User: The target is the probable FAD-linked sulfhydryl oxidase FPV093 of fowlpox virus: MDPRYWGSSFWIVIFIIITKFKHDIETCKRHLYNICKALPCAECKDHALQAIQKNNIMSSNDINYIYFFFISLYNNLVFNPERCIDIKKVKKLI

The starting antibody Fv, numbered sequentially along each chain, is: VH: QVQLVQSGAEVKKPGASVKVSCKAFGYTFTDDPIHWVRQAPGQGLEWVGWISPNSGETNYAQKFQGRVTMTRDTSISTAYMELSRLRSDDTAVYYCARAPGPRRPKEIWGQGTMVTVSS VL: DIQMTQSPSSVSASVGDRVTIACRASESVFDFLNWYQQRPGKAPQLLIYAANLLASGVPSRFSGSGSGTDFTLTINSLQPEDFATYYCQQNYSFDFTFGGGTKLEIK

Folding the sequences together gives this model.
């Protein structure tokens, strides 16, 4: 399924999870992992899960690190110029 | 076949403008951004900017802000890059490219357009 | 802007050799790093994406490693067609900066 169809919804869910659970990082990481595992594009899922592993997301205790990672993952998986998040304009959550 | 075909070489004087075209074949032009990358003789690659063919939205490298304009004509699947107030250090090969994505693991580059700026 | 620094700027090597090229980012780019090969007179071609994933049709003698700020391209058992210039590029931020390049020359 075309990432441009579901990409904005993916980001909205990611953002809600991160903001809701920013003070419960273990729950946050588990929800984020499960969302990536359920992506409707096999290539996108494999990329996201490999990226999570390569960047040690599941062992991180830094919510800002996790936040910036998922912004960049969203931008790279979906890359929709009308919806892309300019990483240079993003402020830390905490 | 999927390809990007660019306009021919240009020779310009300092202070002039140049407009390079990039025509897409074999895929849906509006699906993906077109990037522009230049390379001065004997030098490395330098990113100039990208354009969304769908919306016309652009993002330019800071170095080129105010001098570069990227446009497109979706009816002929063609992207354009215009560079104004040319200087001798704008002499380069200018490439258009479609970046790879999860559904498109292979990138596509145009053949390059040599732009020479000399007095 | 994120600066990408490659080393060395050139390497002289023989067919069959193993070559390693380094790329360093001025700040973390996670694994959002590409490697390109450019043969003389040709457009660049994607070699590796996401730091270590081979692009379609790329021989297994090419490999990439690293994340964060320090990245490596390795070419095992050099072939005549591998003598080219190699560029790293970050795609973490929208300025898509390239490294300065590493020219691989035949000895």
């Amino acid at each position: 399924m075309d990432p441009r169809y579901w990409g904005s919804s993916f980001w909205i869910v990611i953002f809600i999870i991160i903001t809701k659970f920013k003070h419960d990082i273990e729950t946050c990481k588990r929800h984020l992992y499960n969302i990536c595992k359920a992506l409707p594009c096999a290539e996108c899922k494999d990329h996201a899960l490999q990226a999570i592993q390569k960047n040690n997301i599941m062992s991180s205790n830094d919510i800002n690190y996790i936040y910036f990672f998922f912004i960049s993952l969203y931008n790279n998986l979906v890359f929709n110029p009308e919806r892309c998040i300019d990483i240079k304009k993003v402020k830390k959550l905490i | 076949q999927v390809q990007l075909v660019q306009s021919g070489a240009e020779v310009k004087k300092p202070g002039a403008s140049v407009k390079v075209s990039c025509k897409a074949f074999g895929y849906t032009f509006t699906d993906d951004p077109i990037h522009w990358v230049r390379q001065a003789p004997g030098q490395g690659l330098e990113w100039v900017g990208w354009i969304s063919p769908n919306s016309g939205e652009t993002n330019y490298a800071q170095k080129f802000q105010g001098r570069v304009t990227m446009t497109r004509d979706t009816s002929i699947s063609t992207a354009y890059m215009e560079l104004s107030r040319l200087r001798s250090d704008d002499t380069a090969v200018y490439y258009c490219a479609r970046a790879p994505g999860p559904r498109r693991p292979k990138e596509i580059w145009g053949q390059g357009t040599m732009v020479t700026v000399s007095s | 802007d994120i600066q990408m620094t490659q080393s060395p700027s050139s390497v002289s090597a023989s067919v069959g050799d193993r070559v390693t090229i380094a790329c360093r980012a001025s700040e973390s780019v996670f694994d959002f790093l590409n490697w390109y090969q450019q043969r003389p007179g040709k457009a660049p071609q994607l070699l590796i994406y996401a730091a270590n994933l081979l692009a379609s049709g790329v021989p297994s003698r090419f490999s990439g490693s690293g994340s964060g700020t320090d990245f490596t391209l390795t070419i095992n058992s050099l072939q005549p067609e591998d003598f080219a210039t190699y560029y790293c590029q970050q795609n973490y931020s929208f300025d898509f900066t390239f490294g300065g390049g590493t020219k691989l020359e035949i000895k």

Where is the site?

Expert: The light chain meets target helices around Lys54 and Ser72, while the heavy chain covers the target's Phe79 to Glu82 loop and N-terminus. All structures and binding outcomes here are computed predictions, not measurements. The best design so far serves as the reference.

User: Light-chain Tyr92 in CDR-L3 rests against target Ser72 and Ile87. Does Tyr92 to Asn favour complex formation?

Expert: Predicted formation is unaffected. Asn hydrogen-bonds to target Ser72, perhaps offsetting the lost packing.

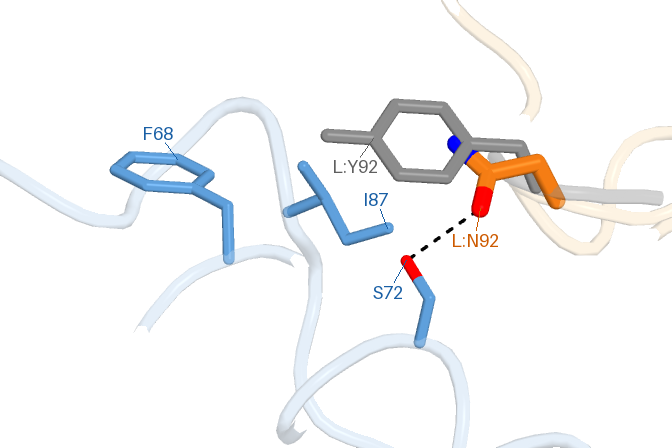
Light-chain Tyr92 (gray) to Asn (orange), with target Phe68, Ser72 and Ile87 (blue). The close-ups each come from a single predicted structure, whose polar contacts are dashed; the text follows the consensus of the predictions, so the two can differ.

User: Heavy-chain Pro102 in CDR-H3 contacts target Leu77. Which binds more tightly, Pro102 to His or the reference?

Expert: They are predicted to be equivalent. His only grazes target His47 and Asn76, apparently adding little.

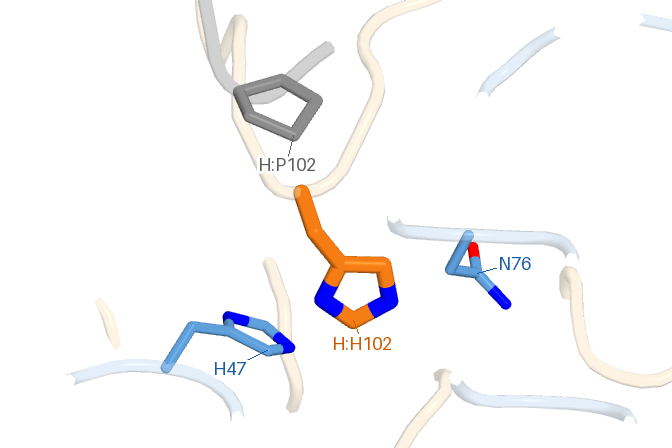
Heavy-chain Pro102 to His near target His47 and Asn76, with the old binder overlaid on the new pose.

User: Heavy-chain Ser55 in CDR-H2 hydrogen-bonds to target Glu82 through side chain and backbone. Does Ser55 to Arg gain binding?

Expert: No, it is predicted to be neutral. Arg keeps the backbone bond and packing but forms no salt bridge.

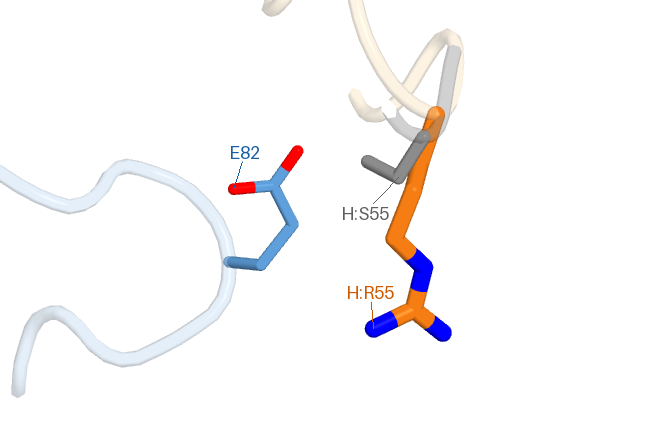
Heavy-chain Ser55 to Arg, with target Glu82.

User: Light-chain Ser93 in CDR-L3 brushes target Ile87 and Lys88. Does Ser93 to His weaken or strengthen the grip?

Expert: The modelled grip is essentially unchanged. His lies against both residues, without evident benefit.

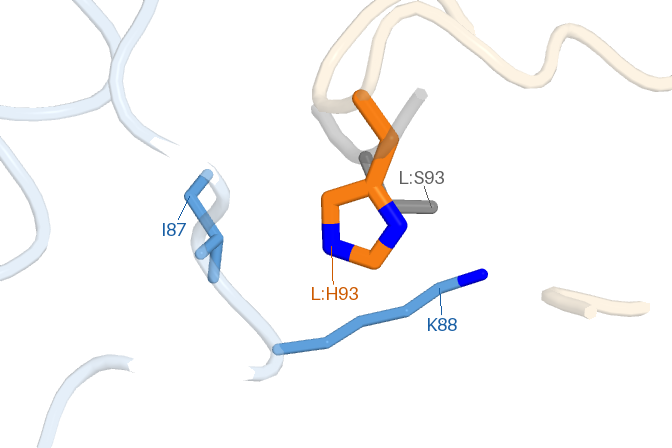
Light-chain Ser93 to His, with target Ile87 and Lys88.

User: Heavy-chain Ser52 in CDR-H2 touches target Pro81 and hydrogen-bonds to Glu82. Is complex formation favoured by Ser52 to Asn?

Expert: It is predicted to be disfavoured. Asn keeps both contacts, but heavy-chain Ser55 loses its backbone bond to target Glu82, so the extra bulk may disturb the loop.

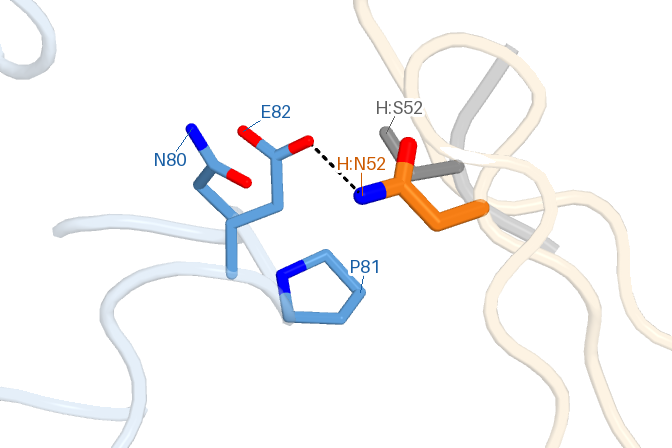
Heavy-chain Ser52 to Asn, with target Asn80, Pro81 and Glu82.

User: Light-chain Asn91 in CDR-L3 hydrogen-bonds to target Asn76. Which binds more tightly, Asn91 to Val or the reference?

Expert: The Val design is predicted to, and it becomes the reference. Its backbone now bonds to target Asn76, suggesting that a polar side chain is unnecessary here.

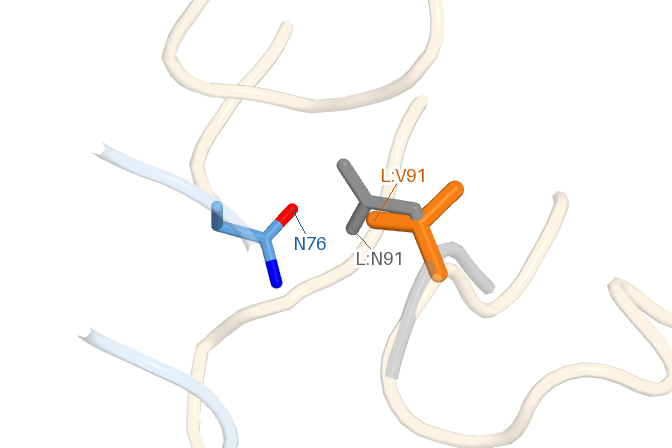
Light-chain Asn91 to Val, with target Asn76.

User: Heavy-chain Trp50 in CDR-H2 currently contacts target Cys84. Is Trp50 to Val a gain-of-binding substitution?

Expert: No, it loses predicted binding. Val touches target Phe79 and Pro81 instead, but probably cannot fill the space of the broad indole ring.

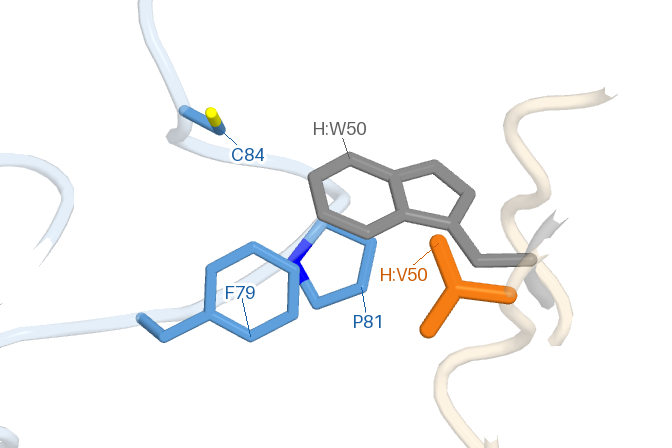
Heavy-chain Trp50 to Val, with target Phe79, Pro81 and Cys84.

User: Heavy-chain Pro100 in CDR-H3 grazes target Phe79, light-chain Asn52 in CDR-L2 hydrogen-bonds to target Lys54, and light-chain Phe94 in CDR-L3 covers target Asn75 and Cys84 through Asp86. How do Pro100 to Gly, Asn52 to Asp and Phe94 to Tyr together affect the grip?

Expert: They strengthen the modelled grip, and all are carried forward. Gly makes no lasting contact, Asp forms a salt bridge with target Lys54, and Tyr keeps the ring's contacts except Asn75. The charge pairing may help, but no substitution can be credited alone.

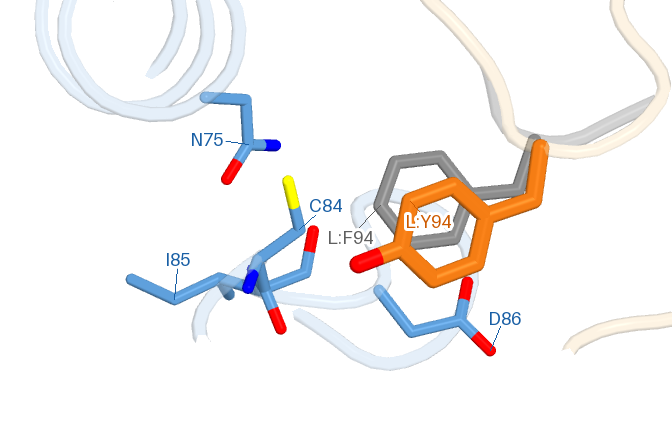
Light-chain Phe94 to Tyr, with target Asn75, Cys84, Ile85 and Asp86.

User: In this reference, heavy-chain Ser52 touches target Pro81 and Glu82, hydrogen-bonding to the latter. Does Ser52 to Asn favour complex formation here?

Expert: Predicted formation is strongly disfavoured. Asn adds a hydrogen bond to target Asn80, but heavy-chain Trp50 and Ser55 lose packing against target Cys84 and Glu82 respectively, again suggesting crowding.

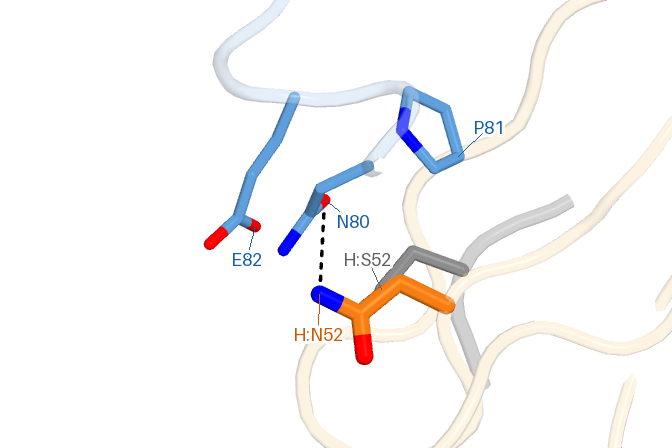
Heavy-chain Ser52 to Asn, with target Asn80, Pro81 and Glu82.

User: Light-chain Phe32 in CDR-L1 lies against target Ser72, Leu73 and Asn76. Which binds more tightly, Phe32 to Leu or the reference?

Expert: The Leu design, by prediction, and it becomes the reference. Leu gives up target Leu73, while neighbouring light-chain Asp31 regains hydrogen bonds to target Asn55. The smaller side chain may let the loop settle better.

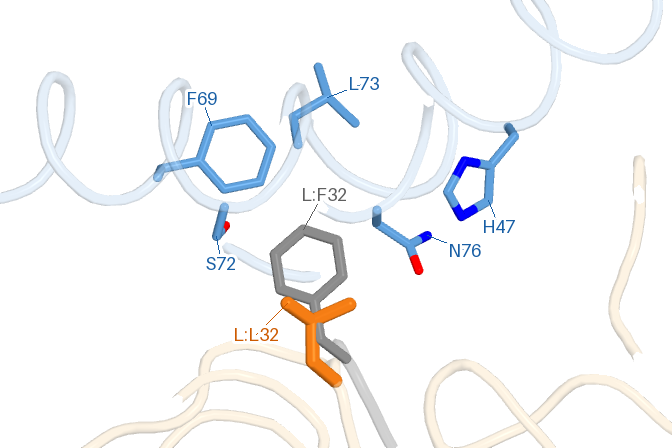
Light-chain Phe32 to Leu, with target Ser72, Leu73 and Asn76.

User: Heavy-chain Arg103 in CDR-H3 bonds to the target's Met1 backbone and touches its Pro3, Cys41 and Cys44. Does Arg103 to Trp gain binding?

Expert: No, computed binding holds level. Trp moves to target His47, Leu73, Asn76 and Leu77, apparently trading one patch for another.

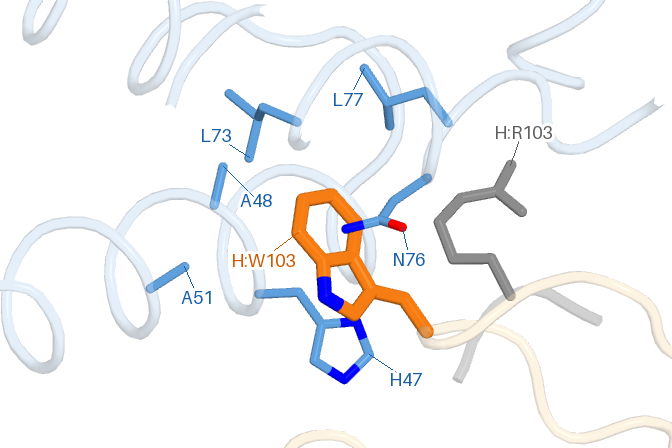
Heavy-chain Arg103 to Trp near target His47, Leu73, Asn76 and Leu77, with the old binder overlaid on the new pose.

User: Heavy-chain Asn54 in CDR-H2 hydrogen-bonds to target Glu82. In CDR-H3, Ala99 brushes target Phe79, and heavy-chain Pro102 now lacks a stable contact. Do Asn54 to Arg, Ala99 to Thr and Pro102 to Tyr weaken or strengthen the grip?

Expert: They weaken the predicted grip. Tyr bonds to the target backbone at Glu43 and Cys44, but Thr finds no steady partner, and Arg loses the Glu82 bond and approaches target Arg4. Repulsion may contribute, though the effects cannot be separated.

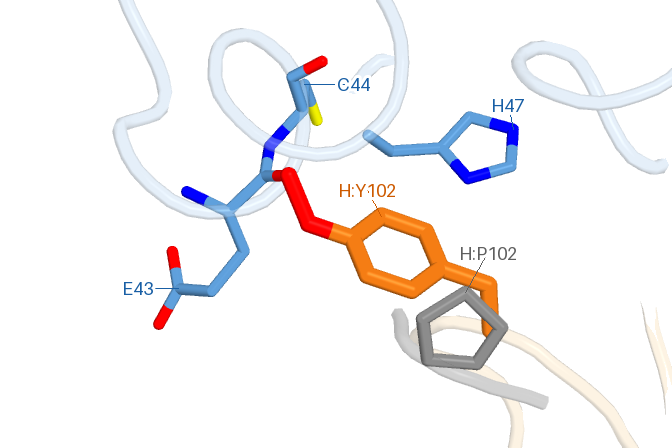
Heavy-chain Pro102 to Tyr, with target Glu43, Cys44 and His47.

User: Heavy-chain Ser52 now hydrogen-bonds to target Asn80 and Glu82 and touches Pro81. Is formation favoured by Ser52 to Asn in this setting?

Expert: The prediction is that it is probably disfavoured. Asn touches target Asn80 without bonding to it, and heavy-chain Ser55 loses packing against target Glu82, consistent with limited room.

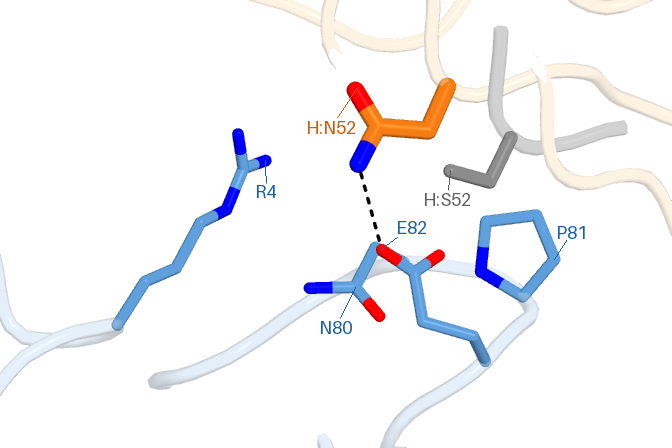
Heavy-chain Ser52 to Asn, with target Arg4, Asn80, Pro81 and Glu82.

User: Light-chain Leu53 in CDR-L2 skims target His47, Gln50 and Lys54. Which binds more tightly, Leu53 to Asn or the reference?

Expert: Neither, as modelled. Asn only skims target Gln50 and Lys54, suggesting a peripheral position.

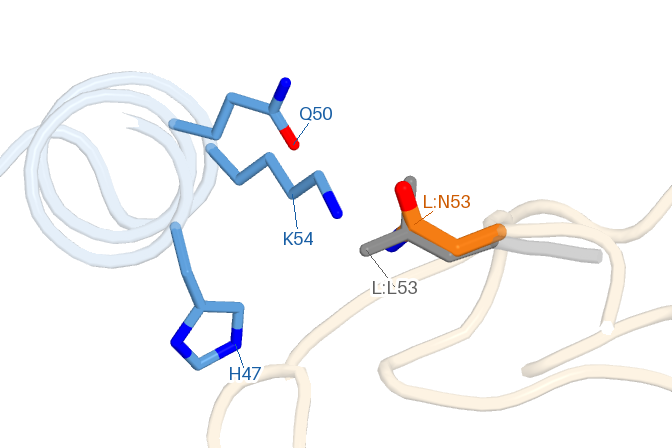
Light-chain Leu53 to Asn, with target His47, Gln50 and Lys54.

User: Light-chain Leu32 contacts target Ser72 and Asn76, while light-chain Leu53 and Ser93 graze the target near Lys54 and Lys88 respectively. Do Leu32 to Phe, Leu53 to Asp and Ser93 to Asp gain binding?

Expert: No, the predicted loss is large. Phe adds target Phe69 and Leu73, Asp53 pairs with target Lys54, and Asp93 makes only glancing contact. Heavy-chain contacts with target Arg4 and Phe79 are lost, but the local changes do not explain the drop.

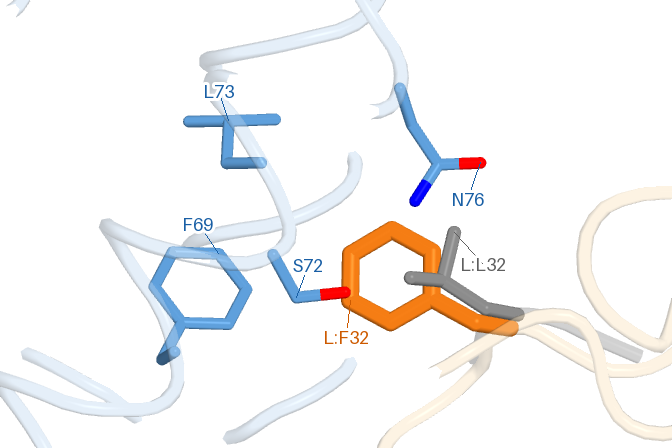
Light-chain Leu32 to Phe, with target Phe69, Ser72, Leu73 and Asn76.

User: Light-chain Asp31 pairs with target Lys54 and bonds to Asn55. Light-chain Leu32 touches target Ser72 and Asn76, and light-chain Tyr92 touches target Ser72 and Ile87. How do Asp31 to Ser, Leu32 to Phe and Tyr92 to Leu affect the grip?

Expert: The computed grip is essentially unchanged. Ser keeps the hydrogen bonds without the salt bridge, Phe adds target Phe69 and Leu73, and Leu retains target Ile87. Gains and losses may cancel.

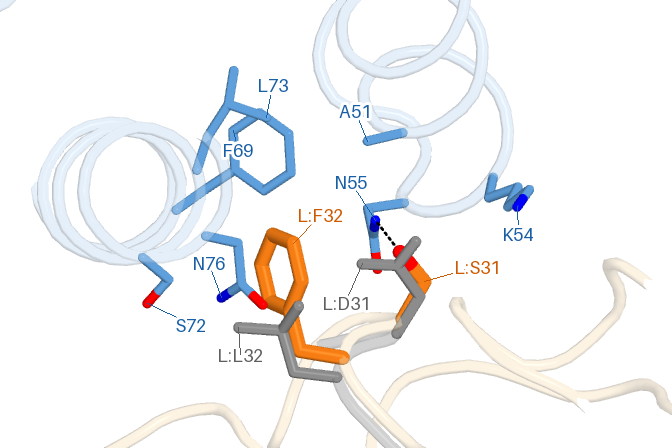
Light-chain Asp31 to Ser and Leu32 to Phe, with target Lys54, Asn55, Phe69, Ser72, Leu73 and Asn76.

User: Heavy-chain Thr30 in CDR-H1 brushes target Arg4. Heavy-chain Arg103 contacts target Met1, Pro3, Cys41 and Cys44, and heavy-chain Arg104 bonds to the target's Asn76 backbone. Do Thr30 to Val, Arg103 to Phe and Arg104 to Tyr favour complex formation?

Expert: Predicted formation is unaffected. Val has no lasting contact, Tyr grazes target Pro3, and Phe meets target Glu43, Cys44, His47 and Leu77. That packing may offset the lost hydrogen bonds.

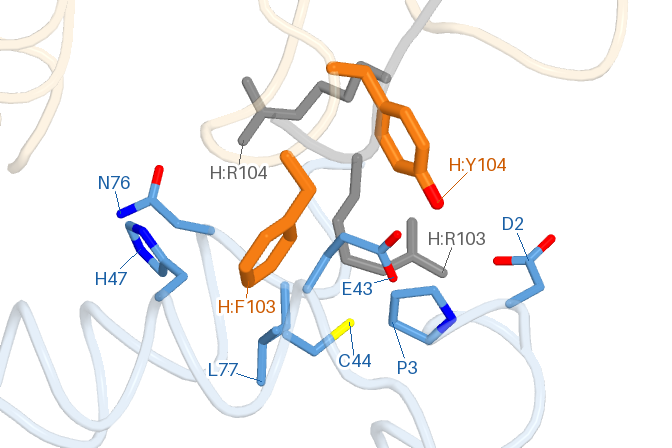
Heavy-chain Arg103 to Phe and Arg104 to Tyr, with target Pro3, Glu43, Cys44, His47, Asn76 and Leu77.

User: Which design is best overall?

Expert: It combines heavy-chain Pro100 to Gly with light-chain Phe32 to Leu, Asn52 to Asp, Asn91 to Val and Phe94 to Tyr. Its interface is confidently modelled, and it is predicted to bind far better than the start: VH: QVQLVQSGAEVKKPGASVKVSCKAFGYTFTDDPIHWVRQAPGQGLEWVGWISPNSGETNYAQKFQGRVTMTRDTSISTAYMELSRLRSDDTAVYYCARAGGPRRPKEIWGQGTMVTVSS VL: DIQMTQSPSSVSASVGDRVTIACRASESVFDLLNWYQQRPGKAPQLLIYAADLLASGVPSRFSGSGSGTDFTLTINSLQPEDFATYYCQQVYSYDFTFGGGTKLEIK

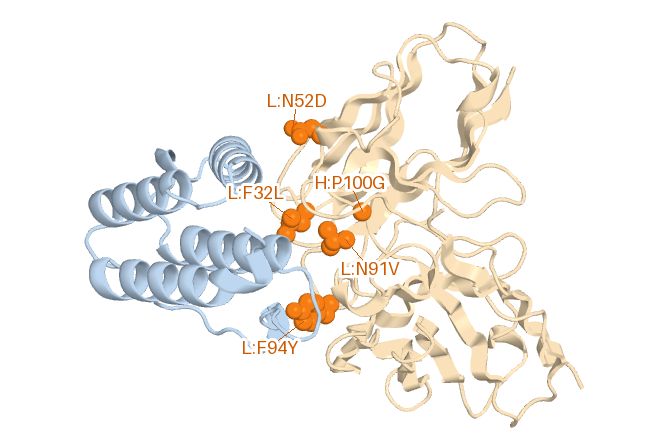
The final complex, with the target pale blue, the binder pale orange and substituted side chains as orange spheres.

User: What does this target want from a binder?

Expert: At the target loop from Phe79 to Cys84, the predictions favour a broad aromatic at heavy-chain 50 and a small hydrogen-bonding Ser at heavy-chain 52, with polar neighbours addressing target Glu82.

Along the helices, they favour light-chain Leu32 and Val91, modest hydrophobic residues near target Asn76. The best design also sets light-chain Phe30 against target Tyr65, Phe68 and Phe69, and light-chain Tyr94 against target Cys84 and Asp86. Its acidic residues meet the target's positive charges: light-chain Asp31 and Asp52 at Lys54, light-chain Asp1 and Asp95 at Lys88, and heavy-chain Asp31 at Arg4.

The predictions argue against Asn at heavy-chain 52, Val at heavy-chain 50 and, less certainly, positive charge at heavy-chain 54. Heavy-chain 103 tolerates aromatics without benefit, and an added hydrogen bond or salt bridge does not ensure a predicted gain when existing contacts slip.